Nanobody mutations at an acylphosphatase interface

The target is acylphosphatase from Euryarchaeota: MAQARAHVLFFGRVQGVFFRDNTCKKAEETGVTGWVRNVPDGSVEAVFEGEEESVKALIEWCATSQPNARVERHEGRWERPTGEFAGFDIRR

The starting nanobody, numbered sequentially along the chain: QVQLVESGGGLVQPGGSLRLSCAASGFTFYSYYMIWVRQAPGKGPEWIAYISQTGSIMRDDSTKGRFTISRDNAKNTLYLQMTSLKPEDTALYYCARSPMIVAGYDYRGPGTQVTVSS

Structure prediction before any mutation:
């Protein structure tokens, strides 16, 4: 099973809407590790690592299905998986 | 009928630049994610970048920012601007469409060859 790592920024109405909490819950449900945080410019930054299809699904869910957010766009990179994360954390 | 036709490949020296184009027809271009994929001899396909209907972009970090994906919905055309090309970039480059990130692509073009050699 292929592993993937994505480093993504989400833009739009994404802070103050439980984005980070819902992302963490969804990541735990799907076995994706990494972290999510609010950025001072109003965006949300995340690193997702796990099975490739699970990581892709989490990006799509965050971009299209966050219940309280309105994601206008996302940008990011596929990076080499490191295996460094034990779980999924909300960062400051 | 869905068609994707790539162009802009060729032989280029290391350090050079190329702009690949993918002309789309036979479908509603602006409703799809578009993807650039490359495949070098003896290797599996490698997703370079995708661009969503709204301009969301994911790119492969291994290219170190040297490749830029873009689209022109008015011209039904997808682009890949490649700079600082290296011999390891030698591959068949093809574009593909996908209805969503989680789905693999459902159509691809025949590809355009990029060869980086001194």
């Amino acid at each position: 099973m292929a592993q993937a790592r994505a480093h993504v920024l989400f833009f739009g109405r994404v802070q103050g809407v439980f984005f980070r909490d819902n992302t963490c819950k969804k990541a735990e449900e799907t076995g994706v590790t990494g972290w999510v945080r609010n950025v001072p410019d109003g965006s949300v930054e995340a690193v997702f690592e796990g099975e490739e299809e699970s990581v892709k699904a989490l990006i799509e869910w965050c971009a299209t299905s966050q219940p309280n957010a309105r994601v206008e766009r996302h940008e990011g990179r596929w990076e080499r998986p490191t295996g460094e994360f034990a779980g999924f954390d909300i960062r400051r | 009928q869905v068609q994707l036709v790539e162009s802009g490949g060729g032989l280029v020296q290391p350090g050079g630049s190329l702009r690949l184009s993918c002309a789309a027809s036979g479908f509603t271009f602006y409703s799809y994610y578009m993807i650039w994929v490359r495949q070098a001899p003896g290797k599996g396909p490698e997703w370079i970048a995708y661009i969503s209907q709204t301009g969301s972009i994911m790119r492969d970090d291994s290219t170190k920012g040297r490749f830029t994906i873009s689209r022109d919905n008015a011209k039904n055309t997808l682009y890949l601007q490649m700079t600082s090309l290296k011999p390891e970039d030698t591959a068949l480059y093809y574009c593909a469409r996908s209805p969503m990130i989680v789905a693999g692509y459902d159509y691809r073009g025949p590809g355009t060859q990029v060869t980086v050699s001194s």

All structures here are computer models, and all effects on binding are predicted from them rather than measured.

1. The first design is T54N+R59I, both in the binder's CDR2. Thr54 grazes target Glu72, while Arg59 makes backbone-to-backbone hydrogen bonds with target Gly76 and Trp78. The pair is predicted to bind more tightly and is carried forward. Asn54 hydrogen-bonds to the Glu72 backbone, and Ile59 keeps the backbone pairing. Binder Met58 also reaches target Ala6, and binder Lys64 settles against target Arg77 despite their like charges. Removing a positive charge near Arg77 may help, but neither mutation can be credited alone.

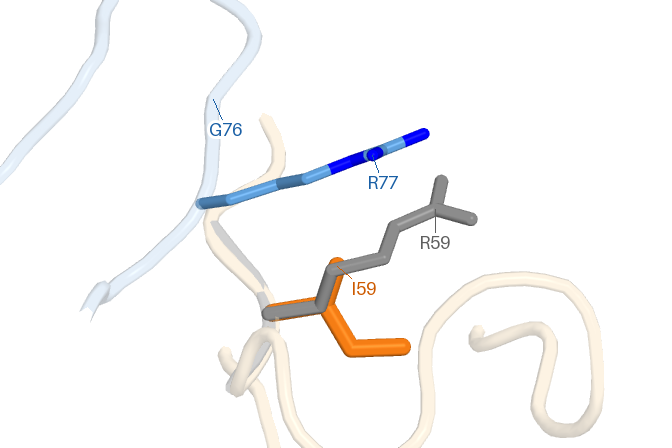
R59I beside target Gly76 and Arg77, with the old side chain gray, the new one orange and target residues blue. In every panel, a dashed line is a polar contact in that particular model; some don't hold up in repeat predictions, and the text doesn't count them.

2. Next comes S56N+I59L. Ser56 lies against target Arg73 and His74, hydrogen-bonding to both the backbone and side chain of His74, while Ile59 pairs with target Gly76 and Trp78. The result is a large predicted loss, and both mutations are dropped. The model cannot place this binder reliably, so contacts cannot show which mutation is responsible.

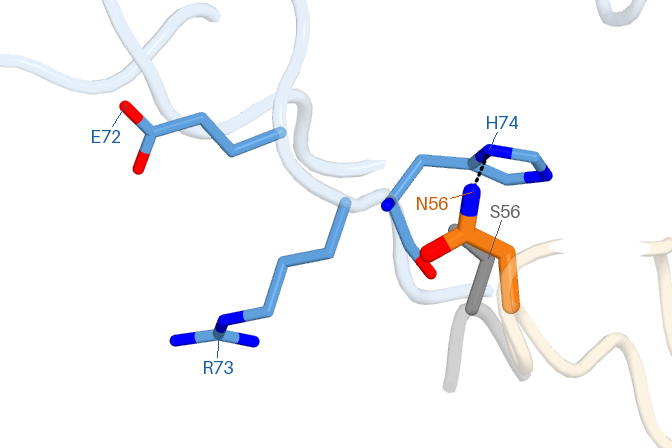
S56N with target Glu72, Arg73 and His74.

3. Y33R changes a CDR1 tyrosine that has no consistent contact with the target. Predicted affinity is lower than for the best design so far, so Tyr33 stays. Arg33 forms a salt bridge with target Glu60, but binder Ile101 loses its backbone hydrogen bond to that glutamate, and binder Met58 leaves target Ala6. The arginine may compete for a partner that CDR3 already uses.

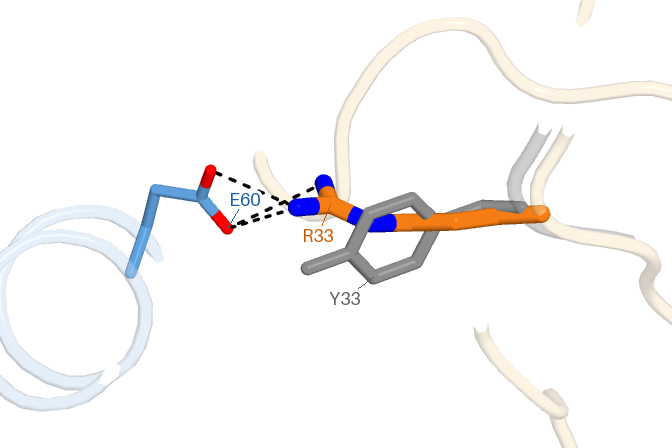
Y33R with target Glu60.

4. Y30S replaces another CDR1 tyrosine without a stable partner on the target. This design is a better predicted binder and becomes the best so far. Ser30 makes no lasting contact either, so the contacts do not explain the gain.

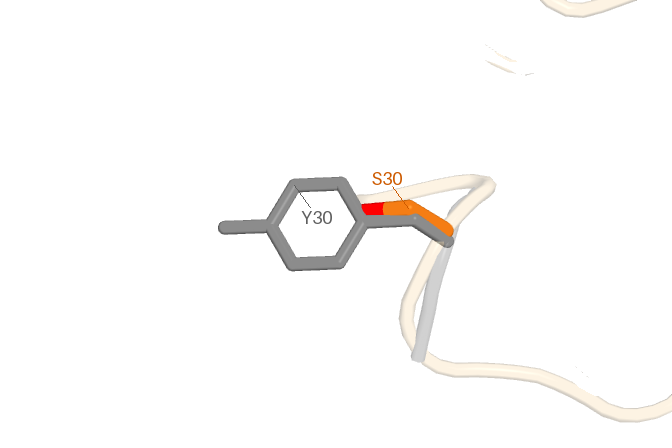
Y30S, with no target residue near enough to draw.

5. Y50H alters a CDR2 tyrosine that hydrogen-bonds to target His74. The mutation is computed to be strongly unfavorable and is set aside. His50 lacks that bond and only brushes target Trp78, while binder Val102 loses a backbone hydrogen bond to target Glu60. Histidine can form hydrogen bonds, but it is probably too short to stand in for the tyrosine hydroxyl.

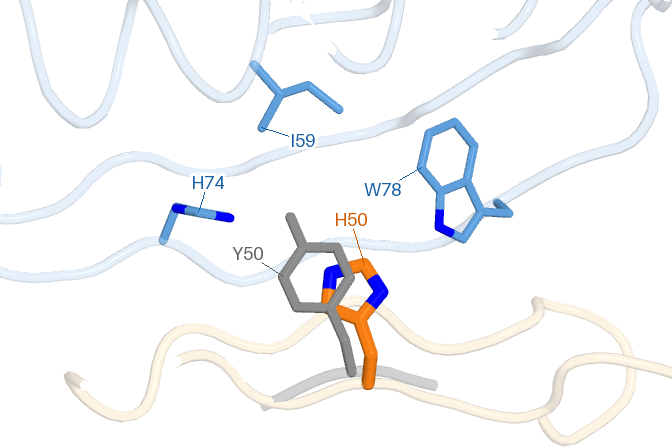
Y50H with target Ile59, His74 and Trp78.

6. S56T adds a methyl group to the serine that rests on target His74 and bonds to its backbone and side chain. The design is predicted to bind far more weakly, and Ser56 stays. No dependable binding arrangement emerges. Since threonine retains a hydroxyl, the likely difficulty is fitting a branched side chain so close to the target strand.

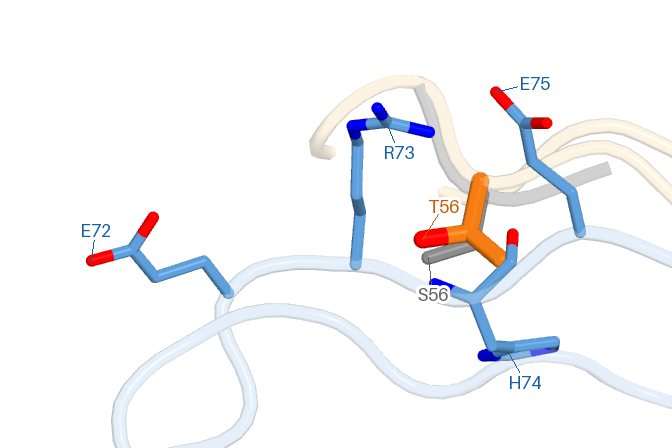
S56T laid onto the earlier design's pose, with target Glu72, Arg73, His74 and Glu75.

7. Y50I puts an aliphatic residue in place of the tyrosine bonded to target His74. Predicted affinity is much lower, so the mutation is discarded. The binder's placement becomes uncertain. Together with Y50H, this suggests that the position needs tyrosine's combination of a long aromatic side chain and a polar tip.

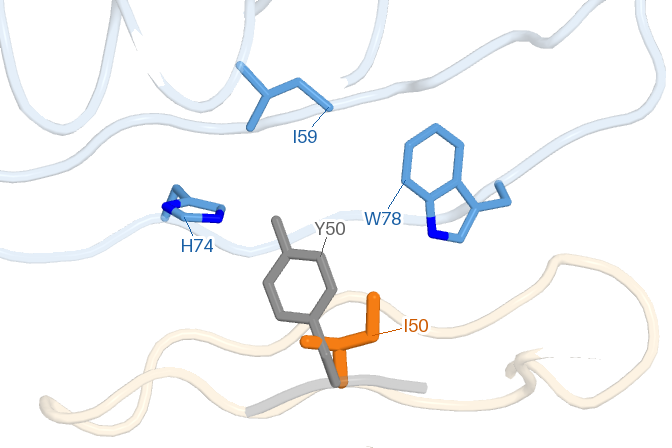
Y50I laid onto the earlier design's pose, with target Ile59, His74 and Trp78.

8. S56N, now alone, replaces the serine that hydrogen-bonds to target His74. This is a far poorer predicted binder and is not kept. Again the model settles on no trustworthy complex. Asparagine is therefore enough to produce a loss like that of design 2, perhaps because its amide is too bulky. The effect of I59L remains unknown.

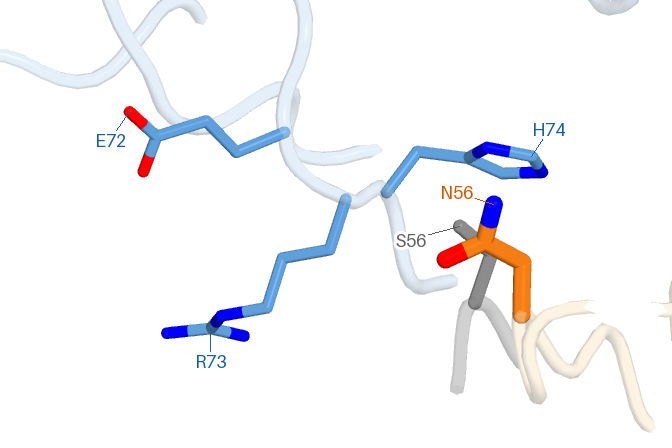
S56N beside target Glu72, Arg73 and His74.

9. V102N changes a CDR3 valine that sits against Lys56 and Ala57 on the target helix and bonds through its backbone to target Glu60. A large predicted loss follows, and Val102 is retained. Asn102 still touches Lys56 and has a hydrogen bond to Glu60, but the Ala57 contact disappears. Neighboring binder Ile101 loses both its Lys56 contact and its backbone bond to Glu60. A short polar side chain appears to disturb how the loop sits on the helix.

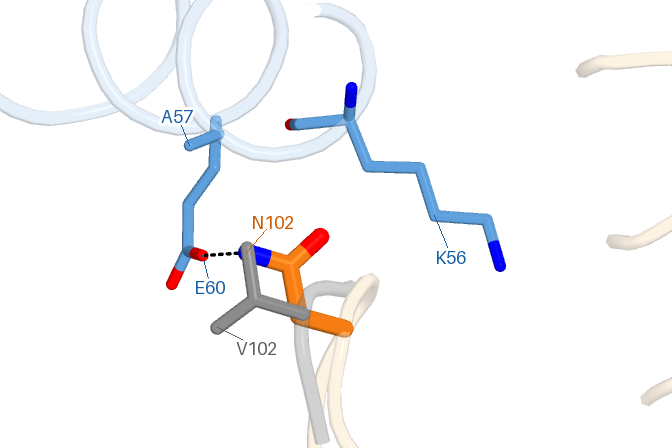
V102N with target Lys56, Ala57 and Glu60.

10. M100S shortens a CDR3 residue that leans on target Glu60. The change is computed to be favorable and joins the best design so far. Ser100 makes only glancing contact with Glu60, so added packing is not the explanation. A small polar residue may suit the surroundings of this carboxylate better than a long, flexible, nonpolar one.

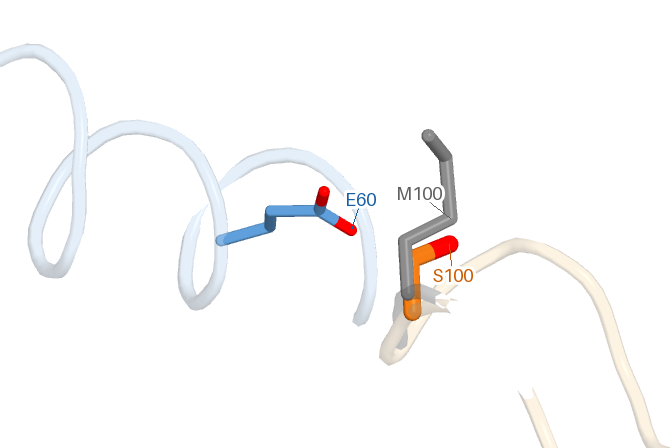
M100S with target Glu60.

11. N54L replaces the asparagine that hydrogen-bonds to the backbone of target Glu72. Predicted affinity is essentially unchanged, and Asn54 stays. Leu54 has no persistent target contact, which suggests that the bond contributes little overall, perhaps because water can satisfy the same backbone group.

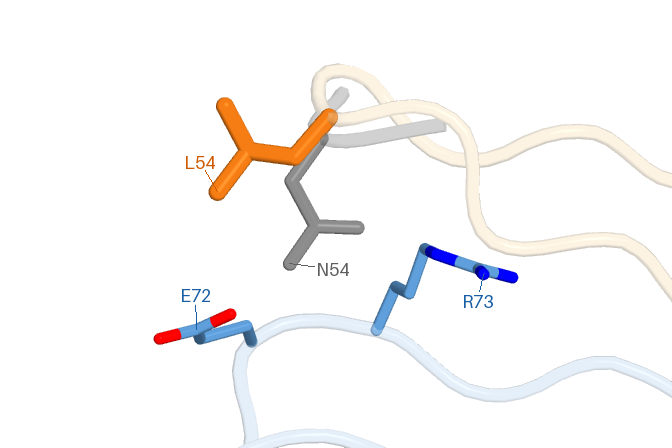
N54L with target Glu72 and Arg73.

12. S100K+I101M changes adjacent CDR3 residues. Ser100 skims target Glu60, while Ile101 nestles against target Lys56, Ile59 and Glu60 and makes a backbone hydrogen bond to Glu60. The pair is predicted to bind more weakly and is dropped. Lys100 now lies against Glu60, and Met101 keeps all of isoleucine's partners, so the contacts offer no clear cause. Ordering two more flexible side chains may be costly, but their effects cannot be separated.

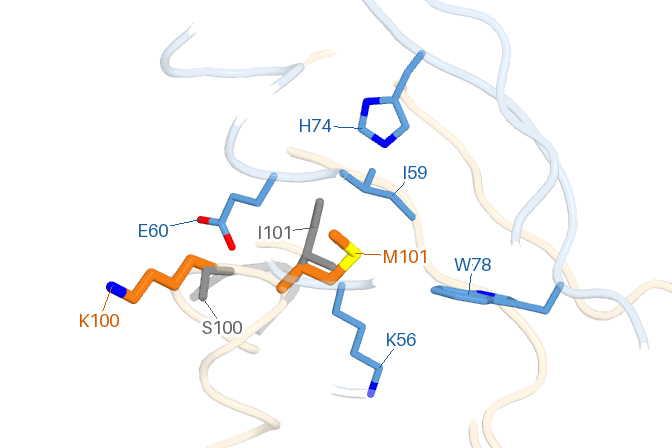
S100K+I101M with target Lys56, Ile59, Glu60, His74 and Trp78.

13. S56H introduces a ring where serine touches and hydrogen-bonds to target His74. It is computed to be highly unfavorable, and serine remains. The model finds no reliable way to dock the binder. Threonine, asparagine and histidine can all form hydrogen bonds, but all are larger than serine, which points to a tight limit on space.

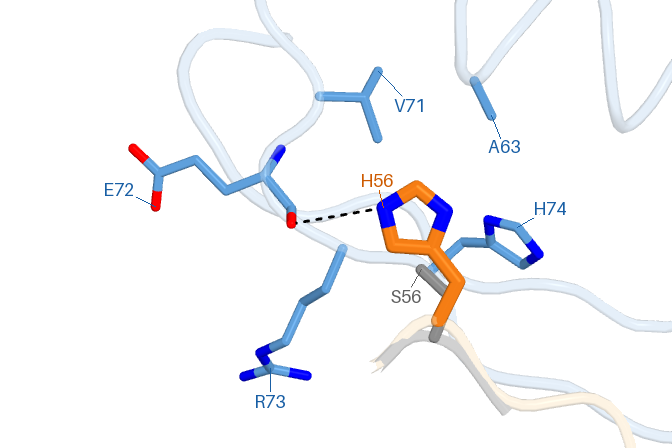
S56H with target Ala63, Val71, Glu72, Arg73 and His74.

14. N54R places a positive charge where asparagine bonds to the backbone of target Glu72. The design is about as good a predicted binder as the best so far and does not replace it. Arg54 only grazes target Val71 and Glu72, forming no salt bridge. As with leucine, the position behaves like a tolerant edge of the interface.

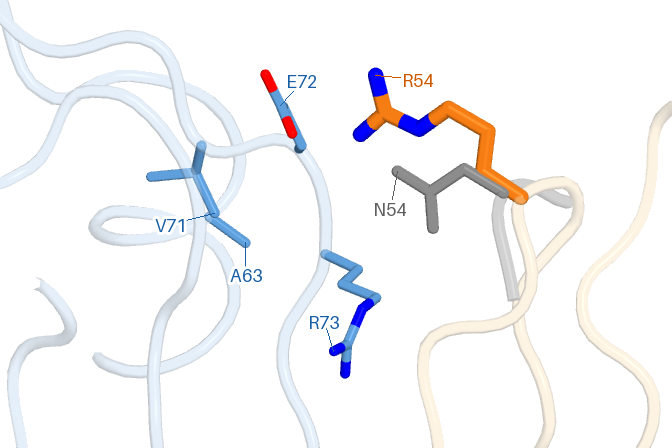
N54R with target Ala63, Val71, Glu72 and Arg73.

15. I57L alters a CDR2 residue whose backbone pairs with target His74 and Gly76. There is no appreciable predicted gain or loss, and Ile57 is kept. Leu57 preserves the pairing, as might be expected for bonds made by the main chain. Binder Lys64 moves away from target Arg77, and binder Asp61 no longer has its charge close to target Glu79, so reduced repulsion may offset lost packing.

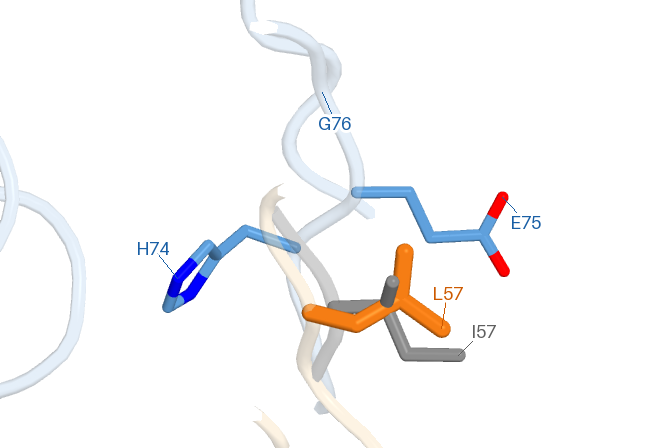
I57L with target His74, Glu75 and Gly76.

16. V102K replaces the valine that contacts target Lys56, Ala57 and Glu60 and bonds through its backbone to Glu60. The mutation is computed to be roughly neutral and is not adopted. Lys102 keeps all these interactions, and binder Ser100 gains a hydrogen bond to Glu60. Lysine's hydrocarbon stem can probably supply the packing that asparagine cannot.

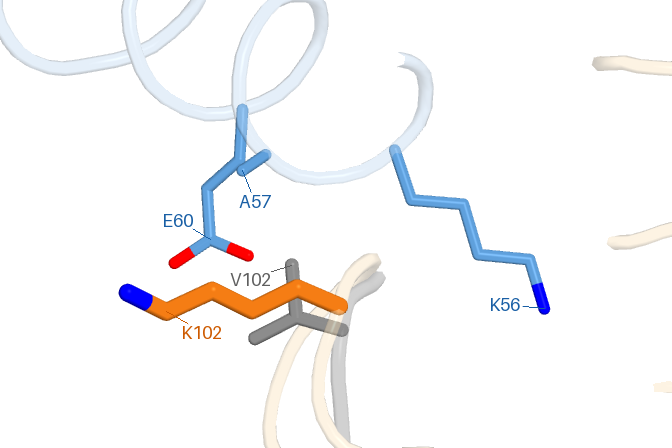
V102K with target Lys56, Ala57 and Glu60.

The best design overall is design 10, carrying Y30S+T54N+R59I+M100S. Its interface is modelled with confidence, and it is predicted to bind far more tightly than the starting nanobody.

Its sequence is: QVQLVESGGGLVQPGGSLRLSCAASGFTFSSYYMIWVRQAPGKGPEWIAYISQNGSIMIDDSTKGRFTISRDNAKNTLYLQMTSLKPEDTALYYCARSPSIVAGYDYRGPGTQVTVSS

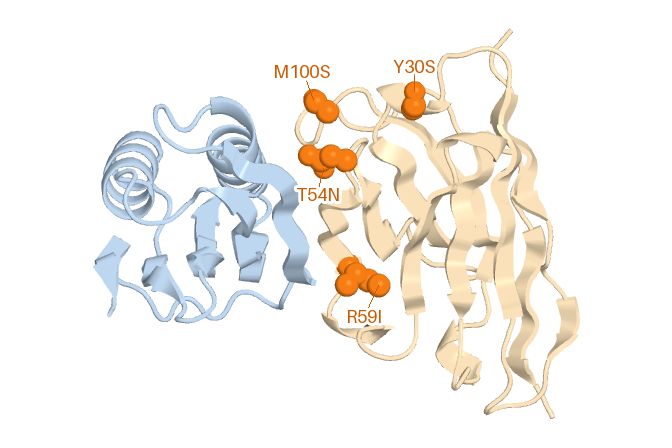
The final complex, with the target pale blue, the binder pale orange and side chains that differ from the start as orange spheres.

The predictions favor a binder that pairs with the target strand from His74 to Trp78, using the backbones of binder residues 57, 59 and 61. Isoleucine or leucine serves at 57, and isoleucine fits at 59, though it is never tested alone. Binder Met58 covers target Val8 and this strand, and binder Asp61 forms a salt bridge with target Arg77, but neither is varied. The strictest preferences surround target His74, where the binder needs tyrosine's reach at 50 and serine's small hydroxyl-bearing side chain at 56.

On the target helix, the predictions favor hydrocarbon packing from binder positions 101 and 102, with both backbones bonded to target Glu60. Isoleucine suits 101, and valine or lysine suits 102. Serine is preferred to methionine at binder position 100 and to tyrosine at 30, while 54 accepts varied chemistry. The changes to avoid are enlarging Ser56, shortening Tyr50, placing asparagine at 102, combining Lys100 with Met101, and adding a salt bridge from position 33 at the expense of an existing backbone bond.